The binder covers a surface of ThiS, a sulfur carrier protein from Myxococcia, where strands, loops and a little helix place nonpolar side chains among charged ones. The structures are models, and every gain, loss or tie in binding is computed, not measured.

Target sequence: MADAAVEAESTFVAGGAVGCQAPARGLSSRRVVRVMVNGEPRALDAGVTVADLVAALGLGPRRVAVEVNRAVVPRAEYGATALREGDAVEIIHFVGGG

Starting binder: PSKKEMARIVREAIREIERSGKPYVDEETVEEIANKVFDFIENNPLSPKEELALEVMLGQFMLAWRKGKPKEEMIKMLEAIVELLEQ

Predicted starting complex, target first:
Amino acid sequence: MADAAVEAESTFVAGGAVGCQAPARGLSSRRVVRVMVNGEPRALDAGVTVADLVAALGLGPRRVAVEVNRAVVPRAEYGATALREGDAVEIIHFVGGG
Amino acid sequence: PSKKEMARIVREAIREIERSGKPYVDEETVEEIANKVFDFIENNPLSPKEELALEVMLGQFMLAWRKGKPKEEMIKMLEAIVELLEQ
Repeated sequence: MADAAVEAESTFVAGGAVGCQAPARGLSSRRVVRVMVNGEPRALDAGVTVADLVAALGLGPRRVAVEVNRAVVPRAEYGATALREGDAVEIIHFVGGG
Repeated sequence: PSKKEMARIVREAIREIERSGKPYVDEETVEEIANKVFDFIENNPLSPKEELALEVMLGQFMLAWRKGKPKEEMIKMLEAIVELLEQ
């Protein structure tokens, strides 16, 4: 029954237990960037892209409009656009579809 | 719809916005327009250049609404979309 209890072995999944992240003040402590998404703060792992953020919000890459720092990011650039500390992201998605 | 039909649909939406008499475009109207253009993009093979331009213009339109831009600015963005579709 290897239930989720787990995963204190976040030794695999590095991000599991926050106390298990690298040394508290270690050089690896910069794994999180803080951005604003639609005016609300959100903490993301360093290296997360617009594509990752859209997916994490439960949105597909289609039917979404994204601005980063007041510049529209077209869908083709989602995977190449890494989010950085202090970025302002506006995302809009109309659910009615089709 | 063809690009020309889509342009006609957007132009009709512009006329409806003008007739509303409101200084802004309401959310229902923005959503309806956006979904129609998204459907067009998803169901029609566009060149990469056309798809990019249309996606950017649609994004500008949707996000201008979120920012509370006045209807005249919103109409200008729809006109740019019409121009792209009509070439």

At the start, the binder's second helix lies against target F94, R62 and R63. Its third helix runs from target P74 and R75 across A65, E67, E90 and I92 to F94. Each variant is built on the best design so far and compared with it. All mutations are in the binder.

## Proline at 55

What happens with E to P at position 55?

Result: The variant is predicted to bind more weakly and is dropped. Binder E55, in the third helix, rests against target P74 and R75, forming a salt bridge with R75 and a hydrogen bond to its backbone. Proline keeps no steady contact, and binder L52 also loses P74. The missing polar bonds probably matter, and proline may strain the helix too.

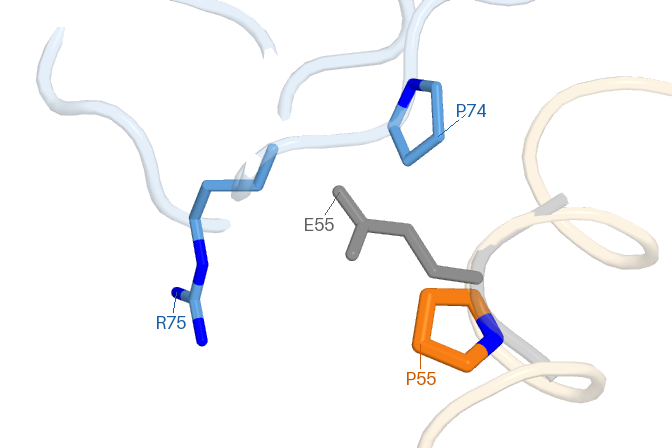
E to P at position 55 beside target P74 and R75, with the old side chain gray, the new one orange and target residues blue. Each close-up shows one of several predicted models, with close polar atoms joined by dashes; the text counts only contacts that most of the models share.

## Positions 31 and 55

How does E to L at position 31 fare together with E to S at position 55?

Result: The pair underperforms badly in silico. Leucine, in the second helix, touches target F94 as glutamate did. The short serine gives up P74 and R75 and only grazes target V72, while binder V30 and W65 lose F94. Losing the bonds to R75 is a likely cause, though the two mutations cannot be separated.

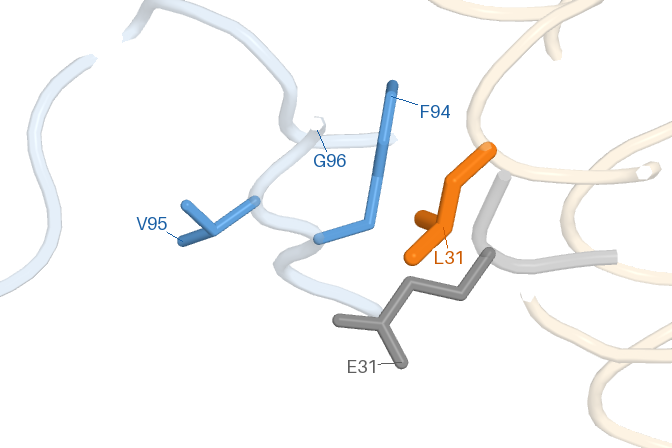
E to L at position 31, with target F94, V95 and G96.

## Positions 31 and 42

What about E to Q at position 31 with E to V at position 42?

Result: This variant ranks worse. Glutamine still meets target F94, but valine cannot replace the salt bridge from binder E42 to target R63 and merely brushes R62 and R75. Binder F38 gains R62 and F94, while V30 and W65 lose F94 and M62 loses target A65. Removing an acid beside two arginines plausibly contributes.

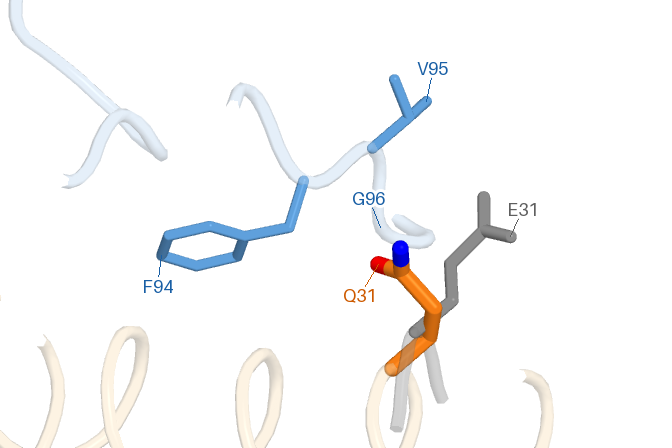
E to Q at position 31, near target F94, V95 and G96.

## Leucine at 55

What does E to L at position 55 do?

Result: Predicted binding is much weaker. The model cannot place this binder with confidence, so its contacts are unknown. Leucine offers nonpolar bulk but no side-chain charge or hydrogen bonding, which suggests that bulk cannot substitute for glutamate beside target R75.

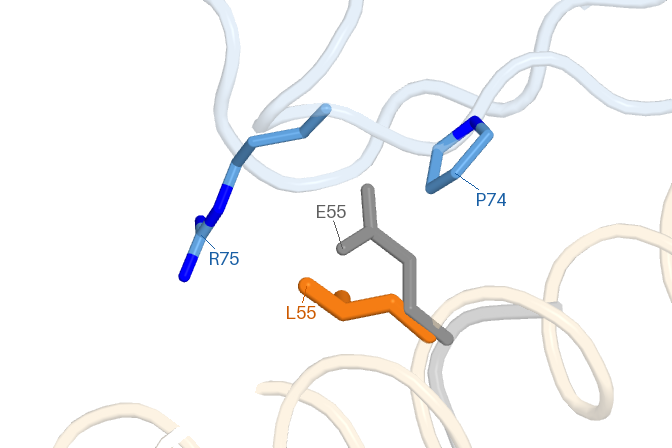
E to L at position 55, with target P74 and R75.

## Isoleucine at 63

How does L to I at position 63 affect the complex?

Result: It is predicted to stabilize the complex, and the variant becomes the best design so far. From the third helix, leucine lies against target A65, E67, E90 and I92. Isoleucine keeps A65 and E67, adds V66 and, in this model, leaves the other two. Its branch nearer the backbone may fit this strand better, though the contacts alone do not explain the gain.

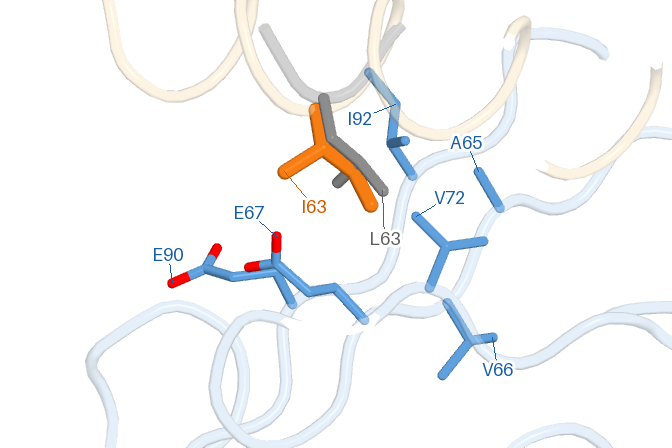
L to I at position 63, among target A65, V66, E67, V72, E90 and I92.

## Positions 34 and 63

What follows from A to M at position 34 plus I to Y at position 63?

Result: The variant ranks far worse, and I63 stays. Binder A34 sits against target F94, and I63 against target A65, V66 and E67, but the variant has no reliable modelled placement. Both new side chains are larger, so crowding at either site is possible.

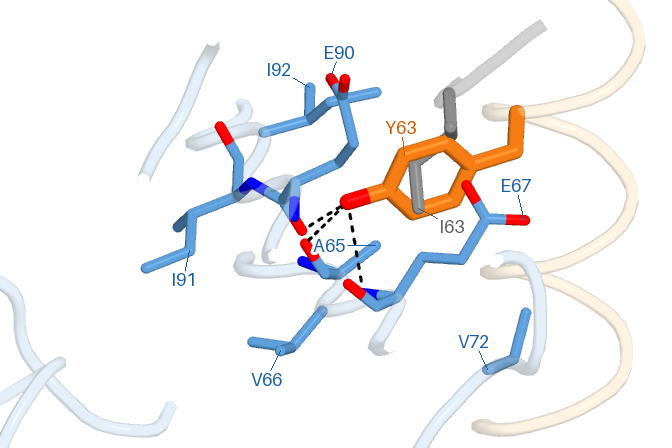
I to Y at position 63, with target A65, V66, E67, V72, E90, I91 and I92.

## Glutamate at 65

How does the design respond to W to E at position 65?

Result: It is predicted to bind far more weakly. Binder W65, in the third helix, covers target I92 and F94, whereas glutamate makes no lasting contact. A broad aromatic ring suits these nonpolar side chains, and a smaller, charged group probably leaves them exposed.

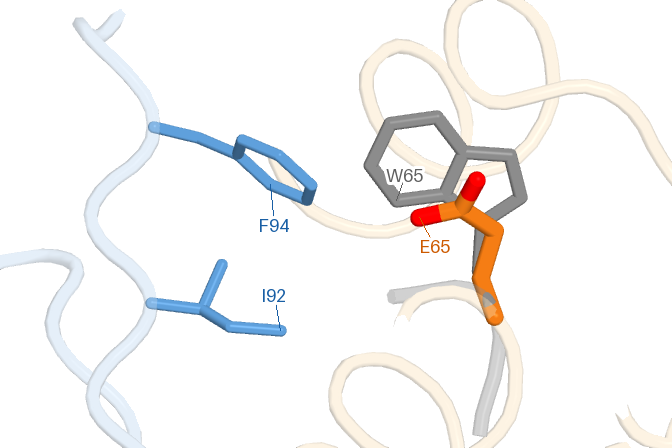
W to E at position 65, beside target I92 and F94.

## Positions 30 and 67

What is the effect of V to M at position 30 with K to E at position 67?

Result: Together they are predicted to destabilize the complex. Methionine touches target F94 as valine did. Binder K67 forms a salt bridge with target E67 and touches E90, but its replacement puts a negative charge near target E67. Binder I63 also loses target A65, and binder R66 loses target N38. Repulsion is a reasonable explanation, although methionine may share the blame.

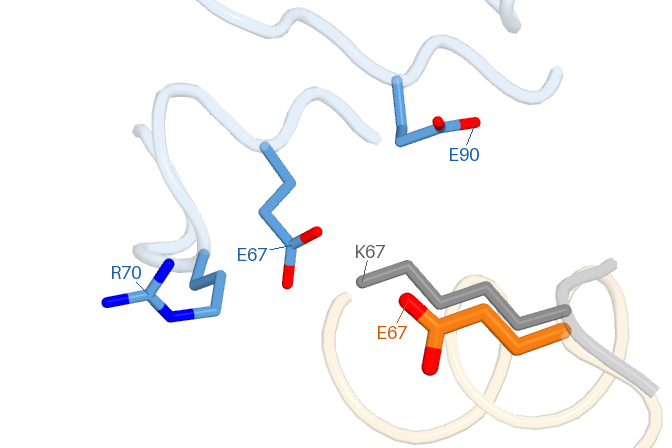
K to E at position 67 of the binder, with target E67, R70 and E90.

## Tyrosine at 55

Where does E to Y at position 55 leave the design?

Result: The variant underperforms by a wide margin in silico. Tyrosine keeps contact with target P74 and R75, trading the hydrogen bond to the R75 backbone for bonds to Y78 and the V64 backbone. Binder I63 also regains target I92. These contacts do not explain the loss. Every replacement tried at 55 lacks a negative charge, however, which may be what the site needs.

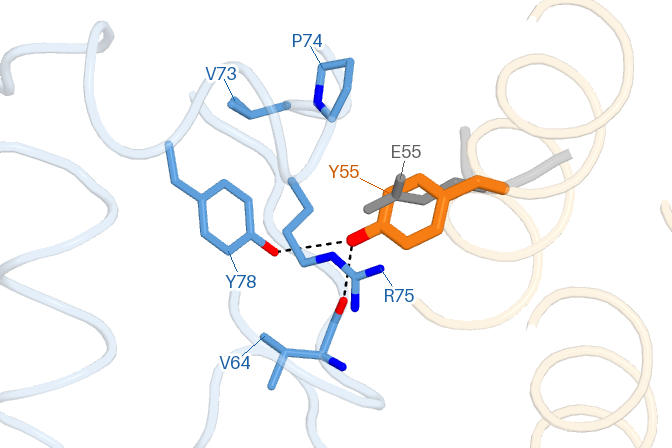
E to Y at position 55, among target V64, V73, P74, R75 and Y78.

## Histidine at 39

What comes of D to H at position 39?

Result: Predicted binding is about the same, so D39 is kept. This second-helix aspartate forms a salt bridge with target R63, which histidine hardly reaches. The bridge appears dispensable, perhaps because binder E42 can also pair with that arginine.

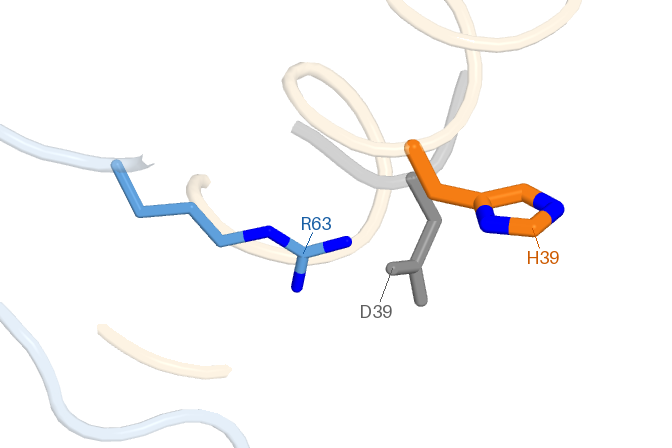
D to H at position 39, next to target R63.

## Positions 52 and 84

How do L to I at position 52 and L to F at position 84 perform together?

Result: The variant is predicted to bind more tightly and becomes the best design so far, carrying both mutations forward with I63. Isoleucine 52, in the third helix, rests on target P74 as leucine did, while binder E55 loses its contact with that proline. Position 84, in the fourth helix, has no steady target contact before or after. A better fit on P74 or better packing within the binder could be responsible, but the contacts do not tell which mutation helps.

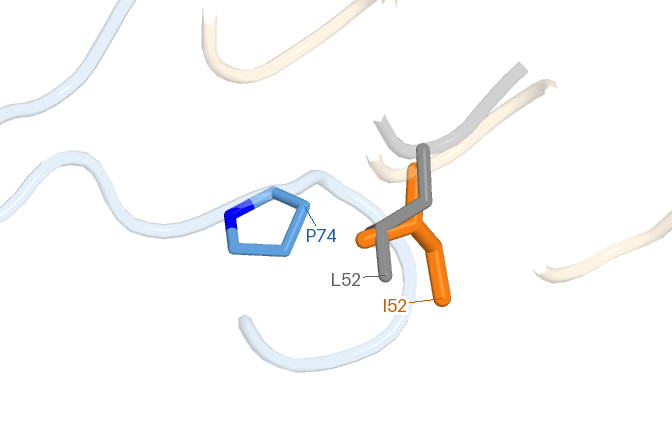
L to I at position 52, beside target P74.

## Positions 3 and 57

What happens with K to R at position 3 and M to L at position 57?

Result: The variant ranks about level and is not adopted. These positions, in the first and third helices, make no steady target contact in either form. The swaps preserve positive charge and nonpolar character, respectively, which may explain the tolerance.

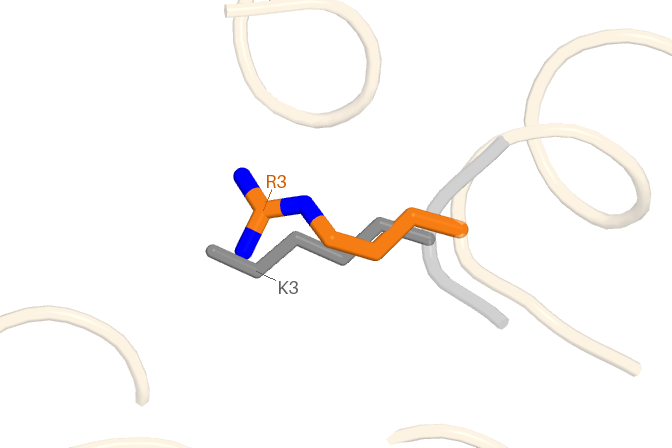
K to R at position 3, with no target residue near enough to draw.

## Positions 8 and 70

What about R to E at position 8 with P to K at position 70?

Result: Computed binding hardly changes, and neither mutation is kept. One reverses a charge in the first helix, and the other replaces a loop proline. Neither site engages the target before or after, so the interface is probably little disturbed.

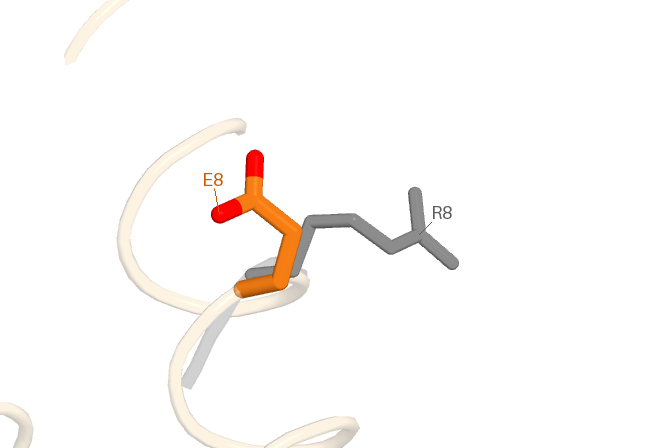
R to E at position 8, with no target residue close enough to show.

## Serine at 26

How does D to S at position 26 fare?

Result: It performs much the same in silico and is set aside. Neither side chain at this loop position holds a contact with the target, so the negative charge appears unnecessary.

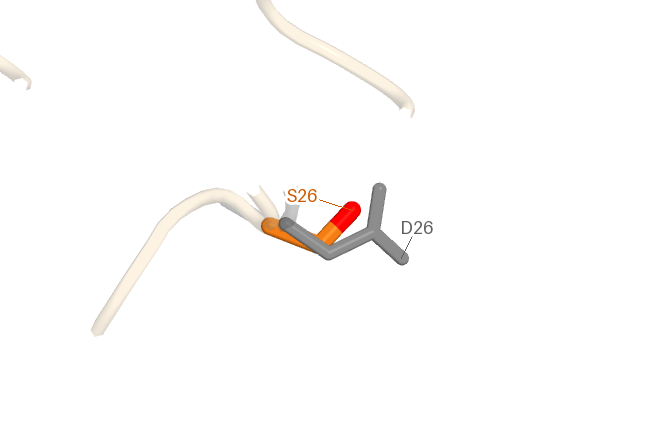
D to S at position 26, with no target residue within drawing range.

## Leucine at 4

What does K to L at position 4 do?

Result: The ranking is essentially unchanged, and K4 remains. This first-helix position has no steady target contact with either residue, so leucine's nonpolar surface presumably finds nothing on ThiS to cover.

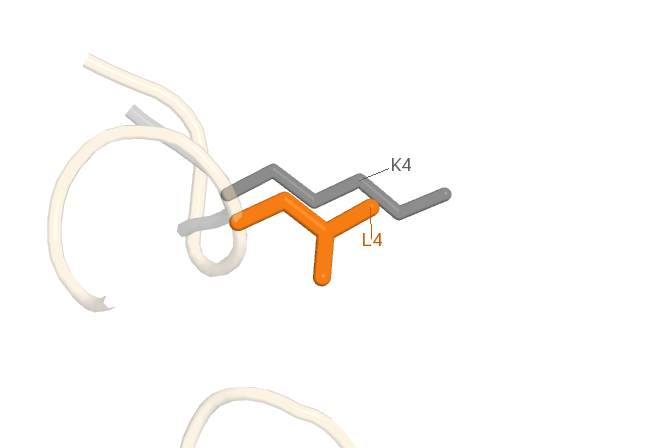
K to L at position 4, with no target residue nearby to display.

## Positions 38 and 42

What follows from F to I at position 38 together with E to F at position 42?

Result: The pair is predicted to destabilize the complex greatly. Binder F38 lies against target R63, and E42 now forms salt bridges with both R62 and R63. Isoleucine touches target F94 instead, and the new phenylalanine only rests against R62. Binder N35 loses a backbone hydrogen bond with R63, I63 loses target E90 and R66 loses target N38, although E55 regains P74. Releasing R63 probably hurts, but neither mutation is tested alone.

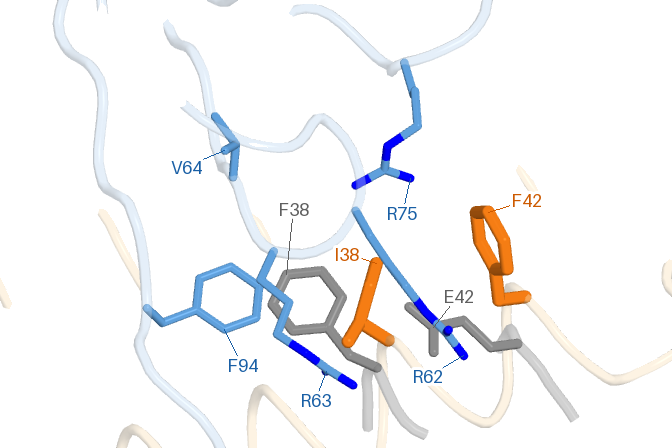
E to F at position 42 and F to I at position 38, with target R62, R63, V64, R75 and F94.

## Positions 31 and 66

What is the effect of E to A at position 31 and R to A at position 66?

Result: Predicted binding holds roughly steady, and the variant is not taken forward. Alanine 31 still touches target F94. Binder R66, in the third helix, forms a hydrogen bond to target N38 and a salt bridge with E90 and touches I92, while alanine keeps only I92. Binder E27 gains F94, E55 stops packing against R75, and W65 loses I92. The arginine's polar bonds seem to add little, unless the other changes offset their loss.

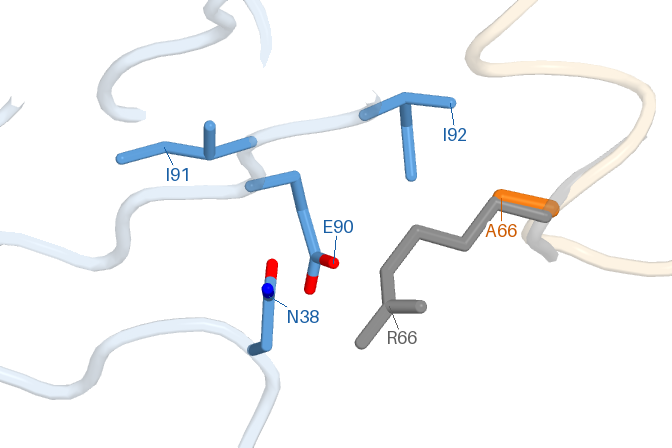
R to A at position 66, with target N38, E90, I91 and I92.

## Positions 27 and 31

How do E to D at position 27 and E to D at position 31 affect the design?

Result: The variant underperforms in silico and is dropped. In the second helix, position 27 loses its faint contact with target F94, while position 31 keeps touching it. Binder R66 exchanges target N38 for a hydrogen bond to the I91 backbone, and I63 loses target A65. Aspartate favors helices less than glutamate and may hold its charge awkwardly near the F94 ring, but the cause is uncertain.

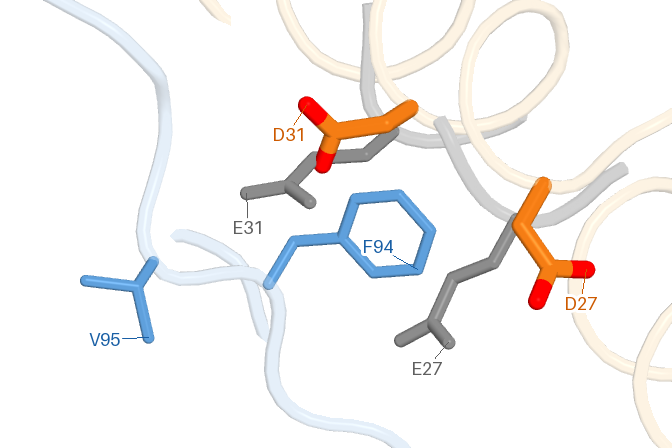
E to D at positions 27 and 31, near target F94 and V95.

## The design and its target

The best design overall carries L to I at position 63, L to I at position 52 and L to F at position 84. It ranks far better than the start, and its interface is modelled with confidence.

Final binder: PSKKEMARIVREAIREIERSGKPYVDEETVEEIANKVFDFIENNPLSPKEEIALEVMLGQFMIAWRKGKPKEEMIKMLEAIVEFLEQ

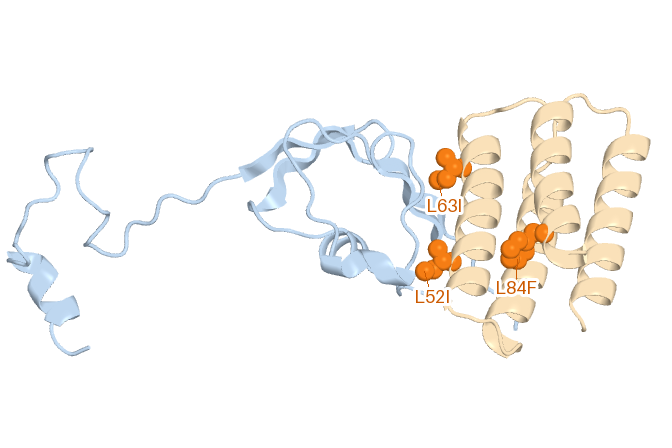
The whole final complex, with the target pale blue, the binder pale orange and side chains that differ from the start as orange spheres.

The predictions favor nonpolar cover for target I92 and F94, especially tryptophan at binder position 65. Binder V30, A34 and M62 also meet F94, though none is changed alone. Isoleucine is preferred at 63, against the strand bearing target A65, and I52 on target P74 is favored in combination with F84.

Around this nonpolar contact, the predictions favor complementary charges: binder E55 with target R75, binder K67 with target E67, and binder E42 with target R62 and R63, supported by binder F38. The evidence is strongest for E55, since the others change only in pairs. Binder D39, R66 and the tested sites away from the interface appear more forgiving.

The models argue against replacing glutamate at 55 or putting an acid at 65. Paired mutations also suggest avoiding an acid at 67, a nonpolar residue at 42, larger side chains at both 34 and 63, and aspartates at both 27 and 31.